The residue that gives this site its character is a lysine: it sits on a strand of the target, and its positive charge faces a pair of aspartates in the antibody's light chain. The target is the bacterial co-chaperonin GroES, the lid of the GroEL folding chamber. The binder is an antibody Fv, made of a heavy domain (VH) and a light domain (VL). All structures and binding outcomes described here are computational predictions, not laboratory measurements.

Target sequence, GroES: MKIRPLHDRVIIKRKEAESKSAGGIVLTGSAAGKSTRGKVLAVGNGRILDNGETKPLDVKIGDIVIFNDGYGVKVEKIDNDEVLIMSESDILAIVEK
Starting design, VH and VL: VH: QVQLVQSGAEVKKPGSSVKVSCKASGGSVSEYGISWVRQAPGQGLEWMGWIYPDANLKNYAQKFQGRVIITADESSNTAYMELNSLKSEDTAVYYCAKANDDGGRFYWLLLDAPLDIWGQGTMVTVSS VL: DIVLTQTPLSLPVSLGDQASISCRSSQSIKDVFGHDTLHWYLQKPGQSPKLLIYKVSNRYSGVPDRFSGSGSGTDFTLKISRVEAEDLGVYFCSQSNDDYPGTFGAGTKLELK

Folding the sequences together gives this model.
């Protein structure tokens, strides 16, 4: 069974943050804080417009995105993995290449 | 059970094109990630690209960008791989293979998935 | 691209022997969930490749338990505890990390002495 978000929603896997302290030590996990980058796992069919047509998302499965980790982002566990469900409007940029 | 049956062997001249078919049975080609992999004589395996029709997604290996076109036709339940501007080094057996979707709930499993069902292979020979 | 280096390239055996095949990746092959995307295939003479082991250690349906996979990081191993005649052929490792194009090792030919 596949899980598909509705309308302009997307499902994201948060990428692990990698950062270095001032001393050059690589920080991962809780020490690095939460990344605002993620991998798109699923996309909805698009926003339903006033005329009844559907506008597809600009975001595609497999994209790396920068997102706004705000109040409207839902954290969900699926198959023992934590994922984020959000609207396309919470996605700020696609990391190309 | 899913099965993939490919079109027969072809002999082509340099500069021409080939289109290999991959007919699915036991399921819909639109529901699968289908990859194309080739194997030159006496050589290893080389990934070319994939398609997932239901997600309207495809991807090509950089080496084949601009020369390969991967498509699927739901009405005939068939995936296709077309390779243009053929050269002698394109002589190979071409396989289609289905991505394993075991345990996955999201389309991303098709990007990371191993290939569980393979077609029988199609020999394409490019010679003058 | 991620290079997978298999050793040995040829592995002569007697039936009943244990066999061990190594695959080393040029860099991490972890997916976004942290799983190593290292898979093993067997291609018997005149046949298409068949999936044996996926994501390092998971046996595909119908694969006998004499096949086992292990490894982490960049070093991975396929073992066959007791080689049978049906096990002969060429073994390929592969990676399917979604940040890079999928690649295959050069293959290891398991053949009779």

Residues are numbered sequentially along each chain as shown, not by an antibody scheme. The lysine is target Lys39, and VL Asp98 and Asp99 in CDR-L3 both form salt bridges with it. Nearby, VL Phe33 in CDR-L1 lies against target Lys13, Leu41 and Asp81. CDR-H3 supplies most of the rest: VH Phe106 sits among target Ile3, Ile11, Leu41, Ile78 and Val83, while VH Asp101 forms a salt bridge with target Lys2. In each round, mutations are made to the parent, the best design so far.

### Round 1: VH G103P/Y107W with VL D99Y

In CDR-H3, VH Gly103 grazes target Asp79, and VH Tyr107 rests on target Lys2 and Ile61. In CDR-L3, VL Asp99 holds its salt bridge with target Lys39. All three change together, and the triple mutant ranks worse, so the parent stays. The model gives no placement reliable enough to read new contacts from. Tyrosine cannot replace aspartate's negative charge, which may be part of the problem, but the round cannot divide the blame.

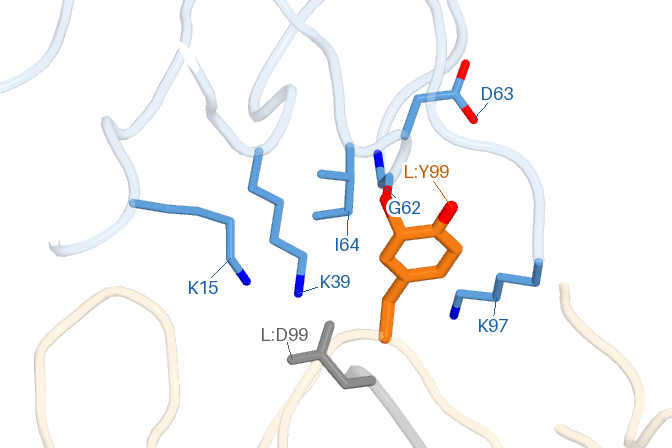
VL D99Y near target Lys15, Lys39, Gly62, Asp63, Ile64 and Lys97, with the old side chain in gray, the new one in orange and target residues in blue. Throughout, dashed lines are the polar contacts of just the one model drawn; the text counts only contacts that most of the models share.

### Round 2: VL D99Q

Here VL Asp99, the partner of target Lys39, changes alone. Glutamine is similar in character but uncharged. Predicted affinity is lower, and the parent is kept. The new side chain's position is uncertain, so its contacts stay unknown. The likely reason is electrostatic: glutamine is polar, but it cannot form a salt bridge with a lysine.

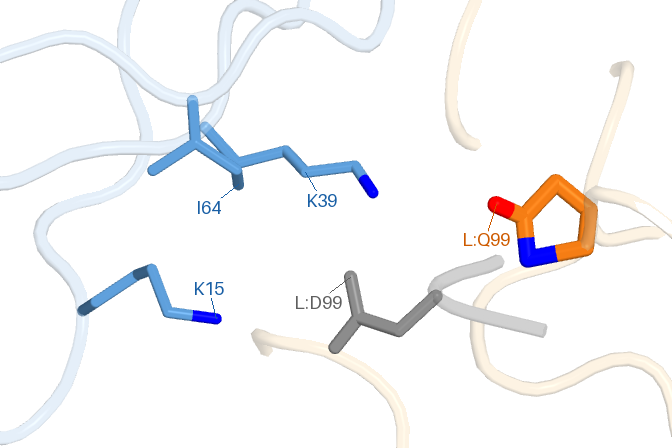
VL D99Q laid onto the earlier design's pose, with target Lys15, Lys39 and Ile64.

### Round 3: VH G104P/R105I with VL F33I

VH Gly104 makes slight contact with target Met1 and Lys2. Its neighbor VH Arg105 does more: it pairs backbone to backbone with target Ile3, lies along Ile3, Ile78 and Asp79, and forms a salt bridge with Asp79. VL Phe33 covers target Lys13, Leu41 and Asp81. The combination is predicted to be harmful, and the parent remains in place. No dependable pose emerges. Isoleucine at VH 105 gives up a charge that faced an aspartate, and isoleucine at VL 33 gives up an aromatic ring; either could matter, and nothing here separates them.

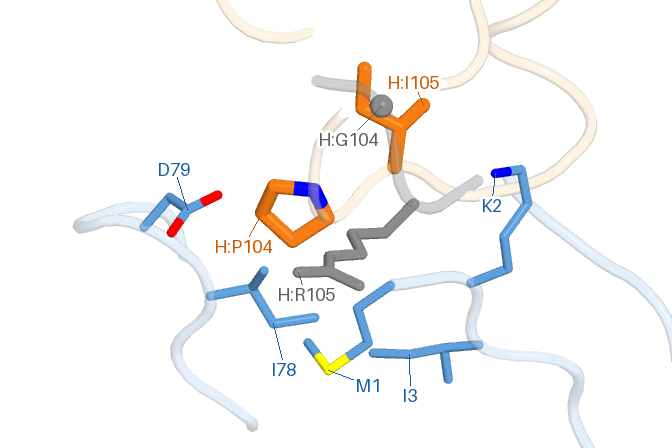
VH G104P/R105I beside target Met1, Lys2, Ile3, Ile78 and Asp79.

### Round 4: VH L111G with VL D98L/D99A

VH Leu111, late in CDR-H3, only brushes target Gly62. VL Asp98 and Asp99 are the two acids that meet target Lys39. This triple mutant ranks worse than the parent, which carries on unchanged. The new contacts cannot be read with confidence. Removing both negative charges opposite a lysine is a plausible cause, though the loss of the leucine side chain may contribute.

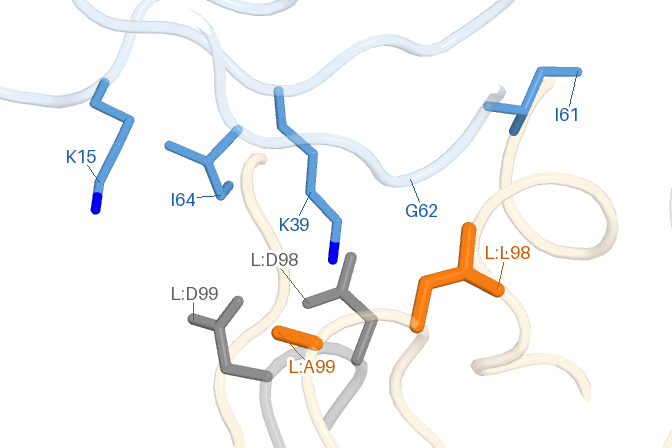
VL D98L/D99A near target Lys15, Lys39, Ile61, Gly62 and Ile64.

### Round 5: VL D98G

Now VL Asp98 changes by itself, which removes both its salt bridge with target Lys39 and its packing against that residue. The mutation is predicted to be harmless: the design ranks level with the parent, which is retained. Glycine keeps only a light touch on Lys39. Since VL Asp99 is still present, its charge may be enough for the lysine in this setting.

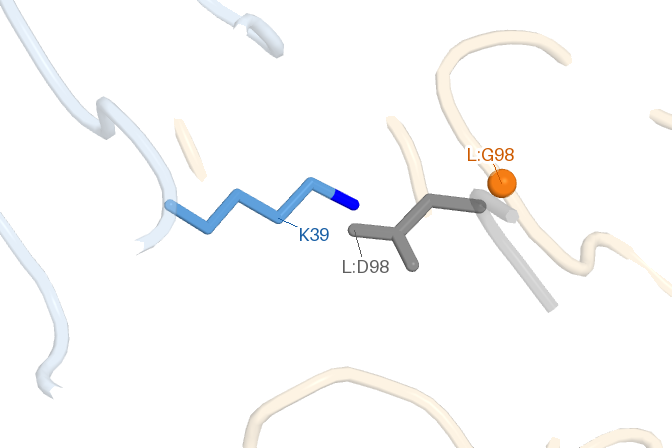
VL D98G beside target Lys39.

### Round 6: VH Y52K with VL F33W/D99W

VH Tyr52 in CDR-H2 lightly contacts target Lys2. VL Phe33 lies over target Lys13, Leu41 and Asp81, and VL Asp99 pairs with Lys39. With all three replaced, binding is predicted to weaken, and the parent holds its place. The pose is too uncertain to interpret in detail. Charge offers one inference: the round puts a lysine near target Lys2 and takes an acid away from target Lys39, both unfavorable on simple electrostatic grounds.

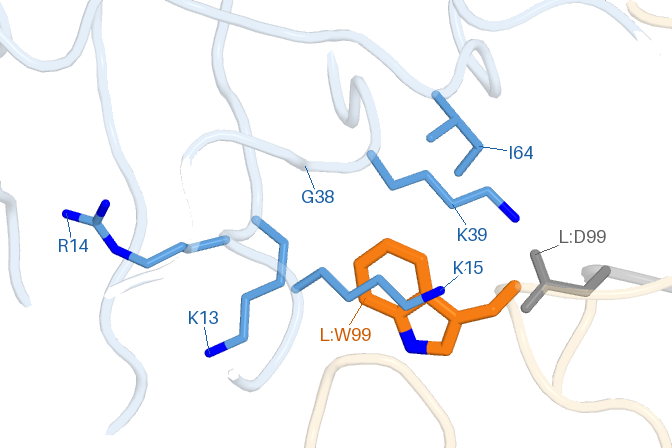
VL D99W near target Lys13, Arg14, Lys15, Gly38, Lys39 and Ile64.

### Round 7: VH R105P with VL D98G/G102I

VH Arg105 has its backbone pairing with target Ile3, its packing on Ile3, Ile78 and Asp79, and its salt bridge with Asp79. VL Asp98 engages Lys39, and VL Gly102 has no lasting contact with the target. The set makes no real difference to the ranking, and the parent is kept. VH Pro105 preserves the backbone pairing and the packing, losing only the salt bridge. VL Gly98 bonds to Lys39 through its backbone, and VL Ile102 still touches nothing steadily. The contacts that survive around VH 105 may explain why the arginine's charge is not missed.

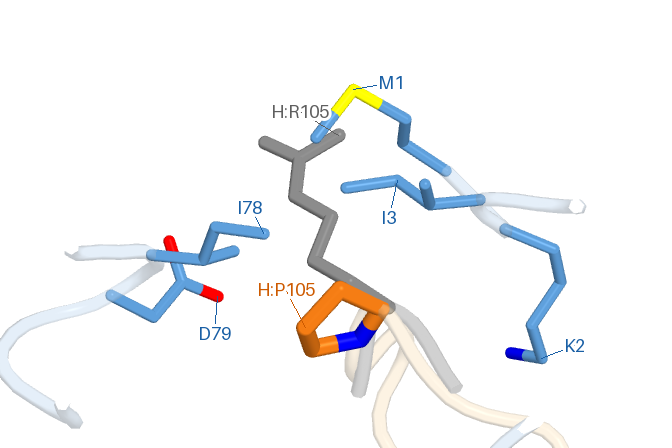
VH R105P near target Met1, Lys2, Ile3, Ile78 and Asp79.

### Round 8: VH Y52W/R105P/W108I

VH Tyr52 skims target Lys2, VH Arg105 has the contacts just described, and VH Trp108 sits against target Leu41. Together the three mutations rank far better, and this design becomes the new parent. VH Trp52 now lightly meets target Ile61, and VH Pro105 again keeps its packing and backbone pairing. VH Ile108 reaches target Lys39, Leu41, Ile61 and Gly62 and pairs backbone to backbone with Leu41. VH Tyr107 also gains a backbone pairing with Leu41 and a contact with Arg4, while VH Leu57 settles on Lys60. A compact, greasy isoleucine may suit Leu41 and Ile61 better than a bulky tryptophan, but the gain belongs to the trio.

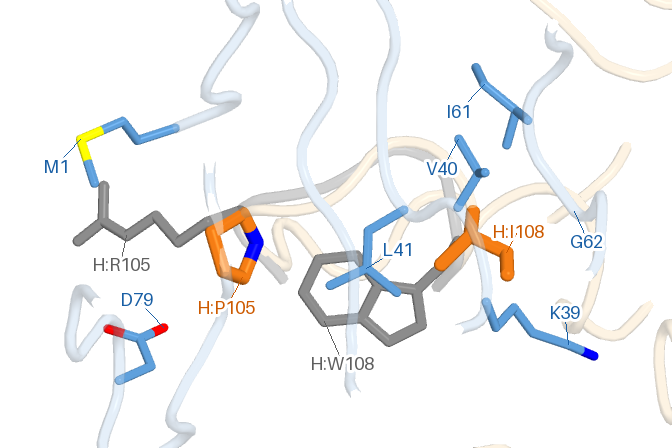
VH R105P/W108I near target Met1, Lys39, Val40, Leu41, Ile61, Gly62 and Asp79.

### Round 9: VH D101L

VH Asp101 in CDR-H3 forms a salt bridge with target Lys2, and leucine replaces it. The mutant ranks worse, leaving the parent as it was. VH Leu101 still makes a hydrogen bond to Lys2 through its backbone, but its side chain has no charge to offer. The lost charge pairing is the simplest explanation.

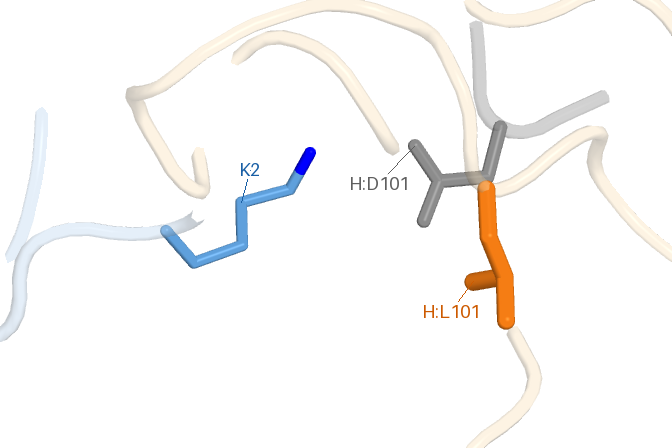
VH D101L beside target Lys2.

### Round 10: VL F33W

VL Phe33 lies against target Lys13, Leu41 and Asp81, and here it alone becomes tryptophan, a larger aromatic. Predicted affinity is far lower, so the parent stays. Yet VL Trp33 touches the same three residues. The differences appear in VH: Leu57 leaves Lys60, and Tyr107 loses both Arg4 and its backbone pairing with Leu41, while Phe106 gains Ile3. The extra bulk may disturb the neighboring fit, but the local contacts do not show how.

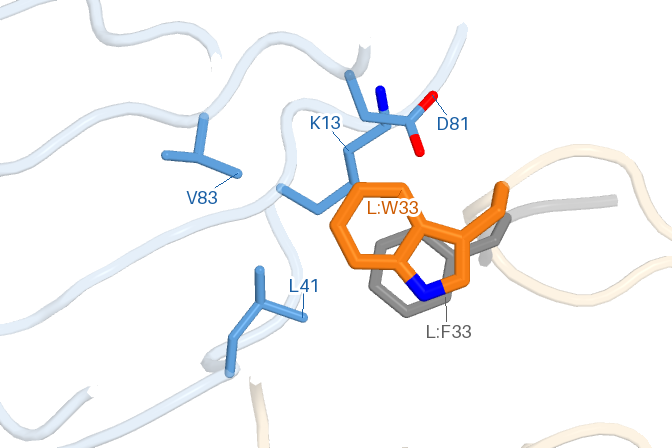
VL F33W near target Lys13, Leu41, Asp81 and Val83.

### Round 11: VH A55I/L57W/F106W

Two of these positions are in CDR-H2: VH Ala55 just meets target Ile61, and VH Leu57 lies on Lys60. The third, VH Phe106, is nested among target Ile11, Leu41, Ile78 and Val83. The triple mutant ranks far worse and is not carried forward. Its pose cannot be trusted, so the new contacts are unknown. All three side chains grow, and crowding is a reasonable suspicion, with no way to say where.

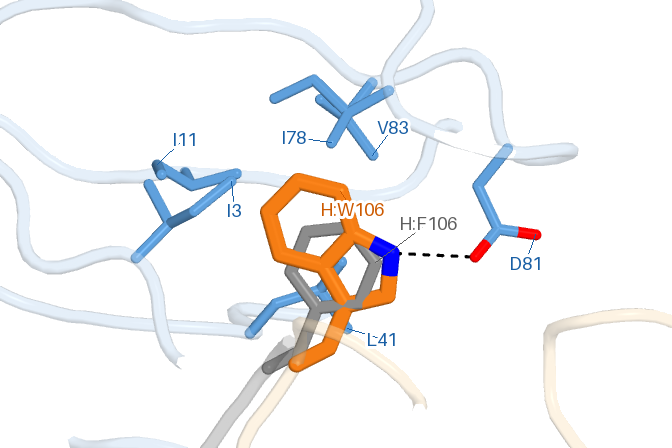
VH F106W near target Ile3, Ile11, Leu41, Ile78, Asp81 and Val83.

### Round 12: VH F106V

VH Phe106 changes alone this time, from an aromatic ring among target Ile11, Leu41, Ile78 and Val83 to a small valine. The mutation is predicted to be very harmful, and the parent is unchanged. Again the model commits to no clear placement. Valine is greasy too, so the likely shortfall is size: it has less surface to offer four hydrophobic neighbors.

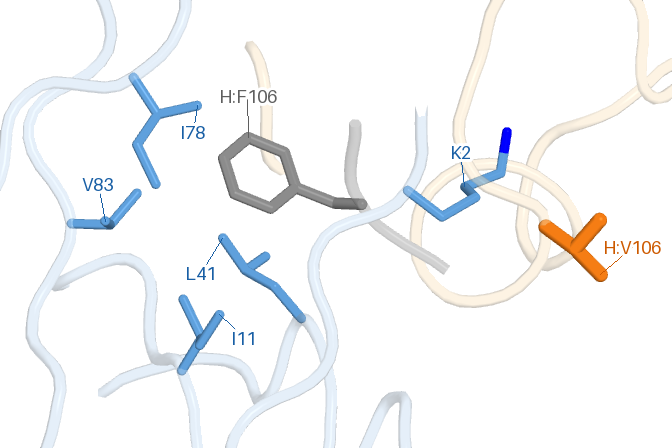
VH F106V laid onto the earlier design's pose, with target Lys2, Ile11, Leu41, Ile78 and Val83.

### Round 13: VH L111V

In the current parent, VH Leu111 rests on target Ile61. Valine is the same kind of side chain, slightly shorter. The design ranks worse, and the parent stands. VH Val111 has no lasting contact with the target, and VH Leu57 and Tyr107 again lose their contacts with Lys60, Arg4 and Leu41. The smaller side chain probably gives up useful greasy contact with Ile61.

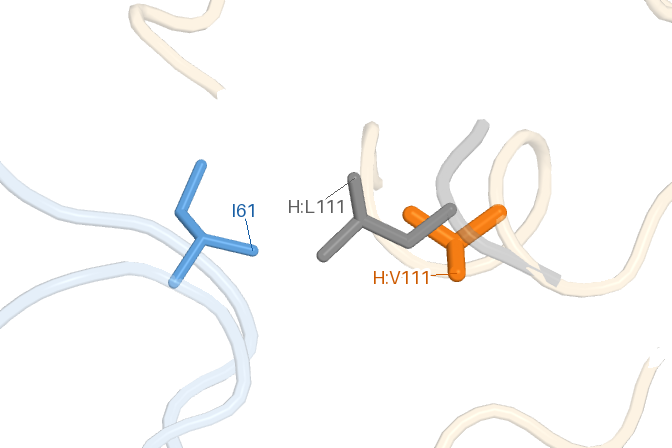
VH L111V beside target Ile61.

### Round 14: VH L57N

VH Leu57 in CDR-H2 lies against target Lys60, and polar asparagine takes its place. This one ranks better and becomes the parent. VH Asn57 makes only slight contact with target Ile61, so the contacts themselves do not account for the gain. A polar side chain may simply be more at ease than leucine beside a charged lysine.

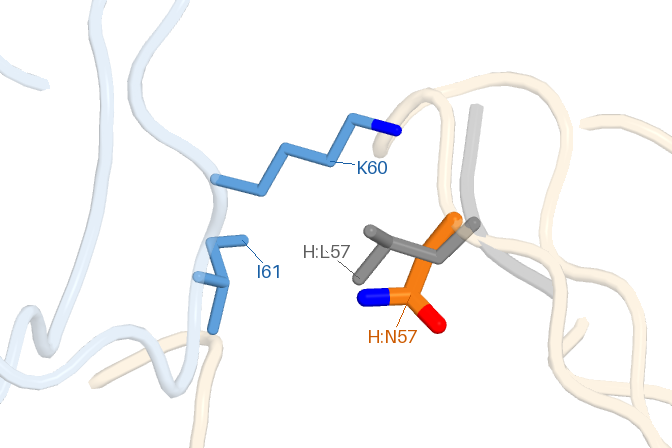
VH L57N near target Lys60 and Ile61.

### Round 15: VH A55Y/Y107P with VL D98G

VH Ala55 grazes target Ile61. VH Tyr107 touches Lys2, Arg4 and Ile61 and pairs through its backbone with Leu41. VL Asp98 forms a salt bridge with Lys39. Changed together, they are predicted to weaken binding, and the parent is retained. VH Tyr55 now lies on Ile61, and VH Pro107 on Ala42 and Ile61, but the backbone pairing is gone. VL Gly98 merely skims Lys39 and Lys97. Elsewhere, VH Trp52 loses Ile61 and VH Ile108 loses Gly62. The missing acid may cost something here, though it did not in round 5.

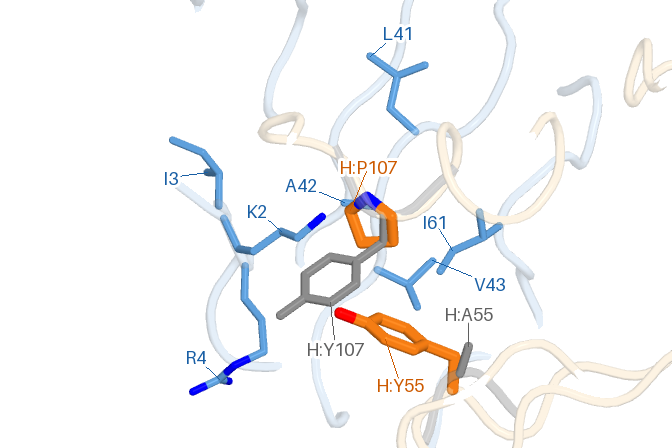
VH A55Y/Y107P near target Lys2, Ile3, Arg4, Leu41, Ala42, Val43 and Ile61.

### Round 16: VH G33V/A55Y/Y107P

The two VH mutations A55Y and Y107P return, starting from the same contacts, now joined by G33V in CDR-H1, where VH Gly33 has no steady contact with the target. VL Asp98 stays. The design ranks better and replaces the parent. VH Tyr55 covers target Val43 and Ile61, and VH Pro107 meets Ala42 and Ile61; VH Pro105 no longer packs on Ile3. VH Val33 still touches nothing steadily. Added greasy surface around Ile61 may help, but whether the contrast with round 15 comes from keeping VL Asp98, from adding VH Val33 or from both is unresolved.

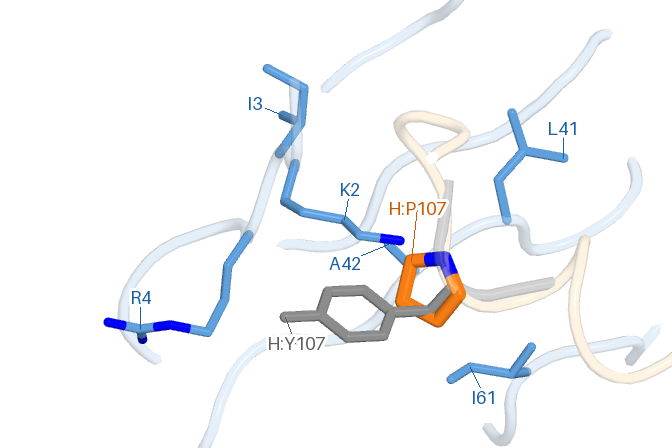
VH Y107P near target Lys2, Ile3, Arg4, Leu41, Ala42 and Ile61.

### The design that comes out on top

The round 16 design is the overall best and ranks far better than the start. Its interface is modelled with confidence.

Final design, VH and VL: VH: QVQLVQSGAEVKKPGSSVKVSCKASGGSVSEYVISWVRQAPGQGLEWMGWIWPDYNNKNYAQKFQGRVIITADESSNTAYMELNSLKSEDTAVYYCAKANDDGGPFPILLLDAPLDIWGQGTMVTVSS VL: DIVLTQTPLSLPVSLGDQASISCRSSQSIKDVFGHDTLHWYLQKPGQSPKLLIYKVSNRYSGVPDRFSGSGSGTDFTLKISRVEAEDLGVYFCSQSNDDYPGTFGAGTKLELK

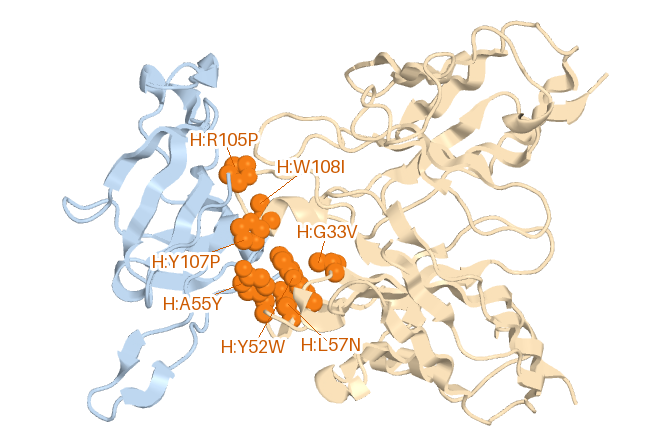
The whole final complex, with the target in pale blue, the binder in pale orange and the side chains that differ from the start as orange spheres.

### What this target wants from a binder

The predictions favor negative charge opposite the target's lysines. VL Asp99 is the clearest case: even glutamine ranks worse, and in the final model this aspartate reaches both Lys39 and Lys97. VH Asp101 plays the same part for Lys2. VL Asp98 is less certain, harmless to lose at first but possibly useful later.

Between these charges, the site favors greasy side chains of the right size. VH 106 wants phenylalanine: valine alone ranks far worse, and tryptophan fails in company. VL 33 also favors phenylalanine over the larger tryptophan. VH 111 prefers leucine to valine. Isoleucine at VH 108 looks well suited to Leu41 and Ile61, though it arrived with two other mutations.

Around the edge, proline at VH 105 is tolerated, provided the backbone pairing with Ile3 remains, and asparagine at VH 57 is favored over leucine. Tyrosine at VH 55 and proline at VH 107 belong to the best design, but they also appear in a weaker one, so their value depends on context. What to avoid, on these predictions, is neutralizing VL Asp99 or VH Asp101, and resizing VH Phe106 or enlarging VL Phe33.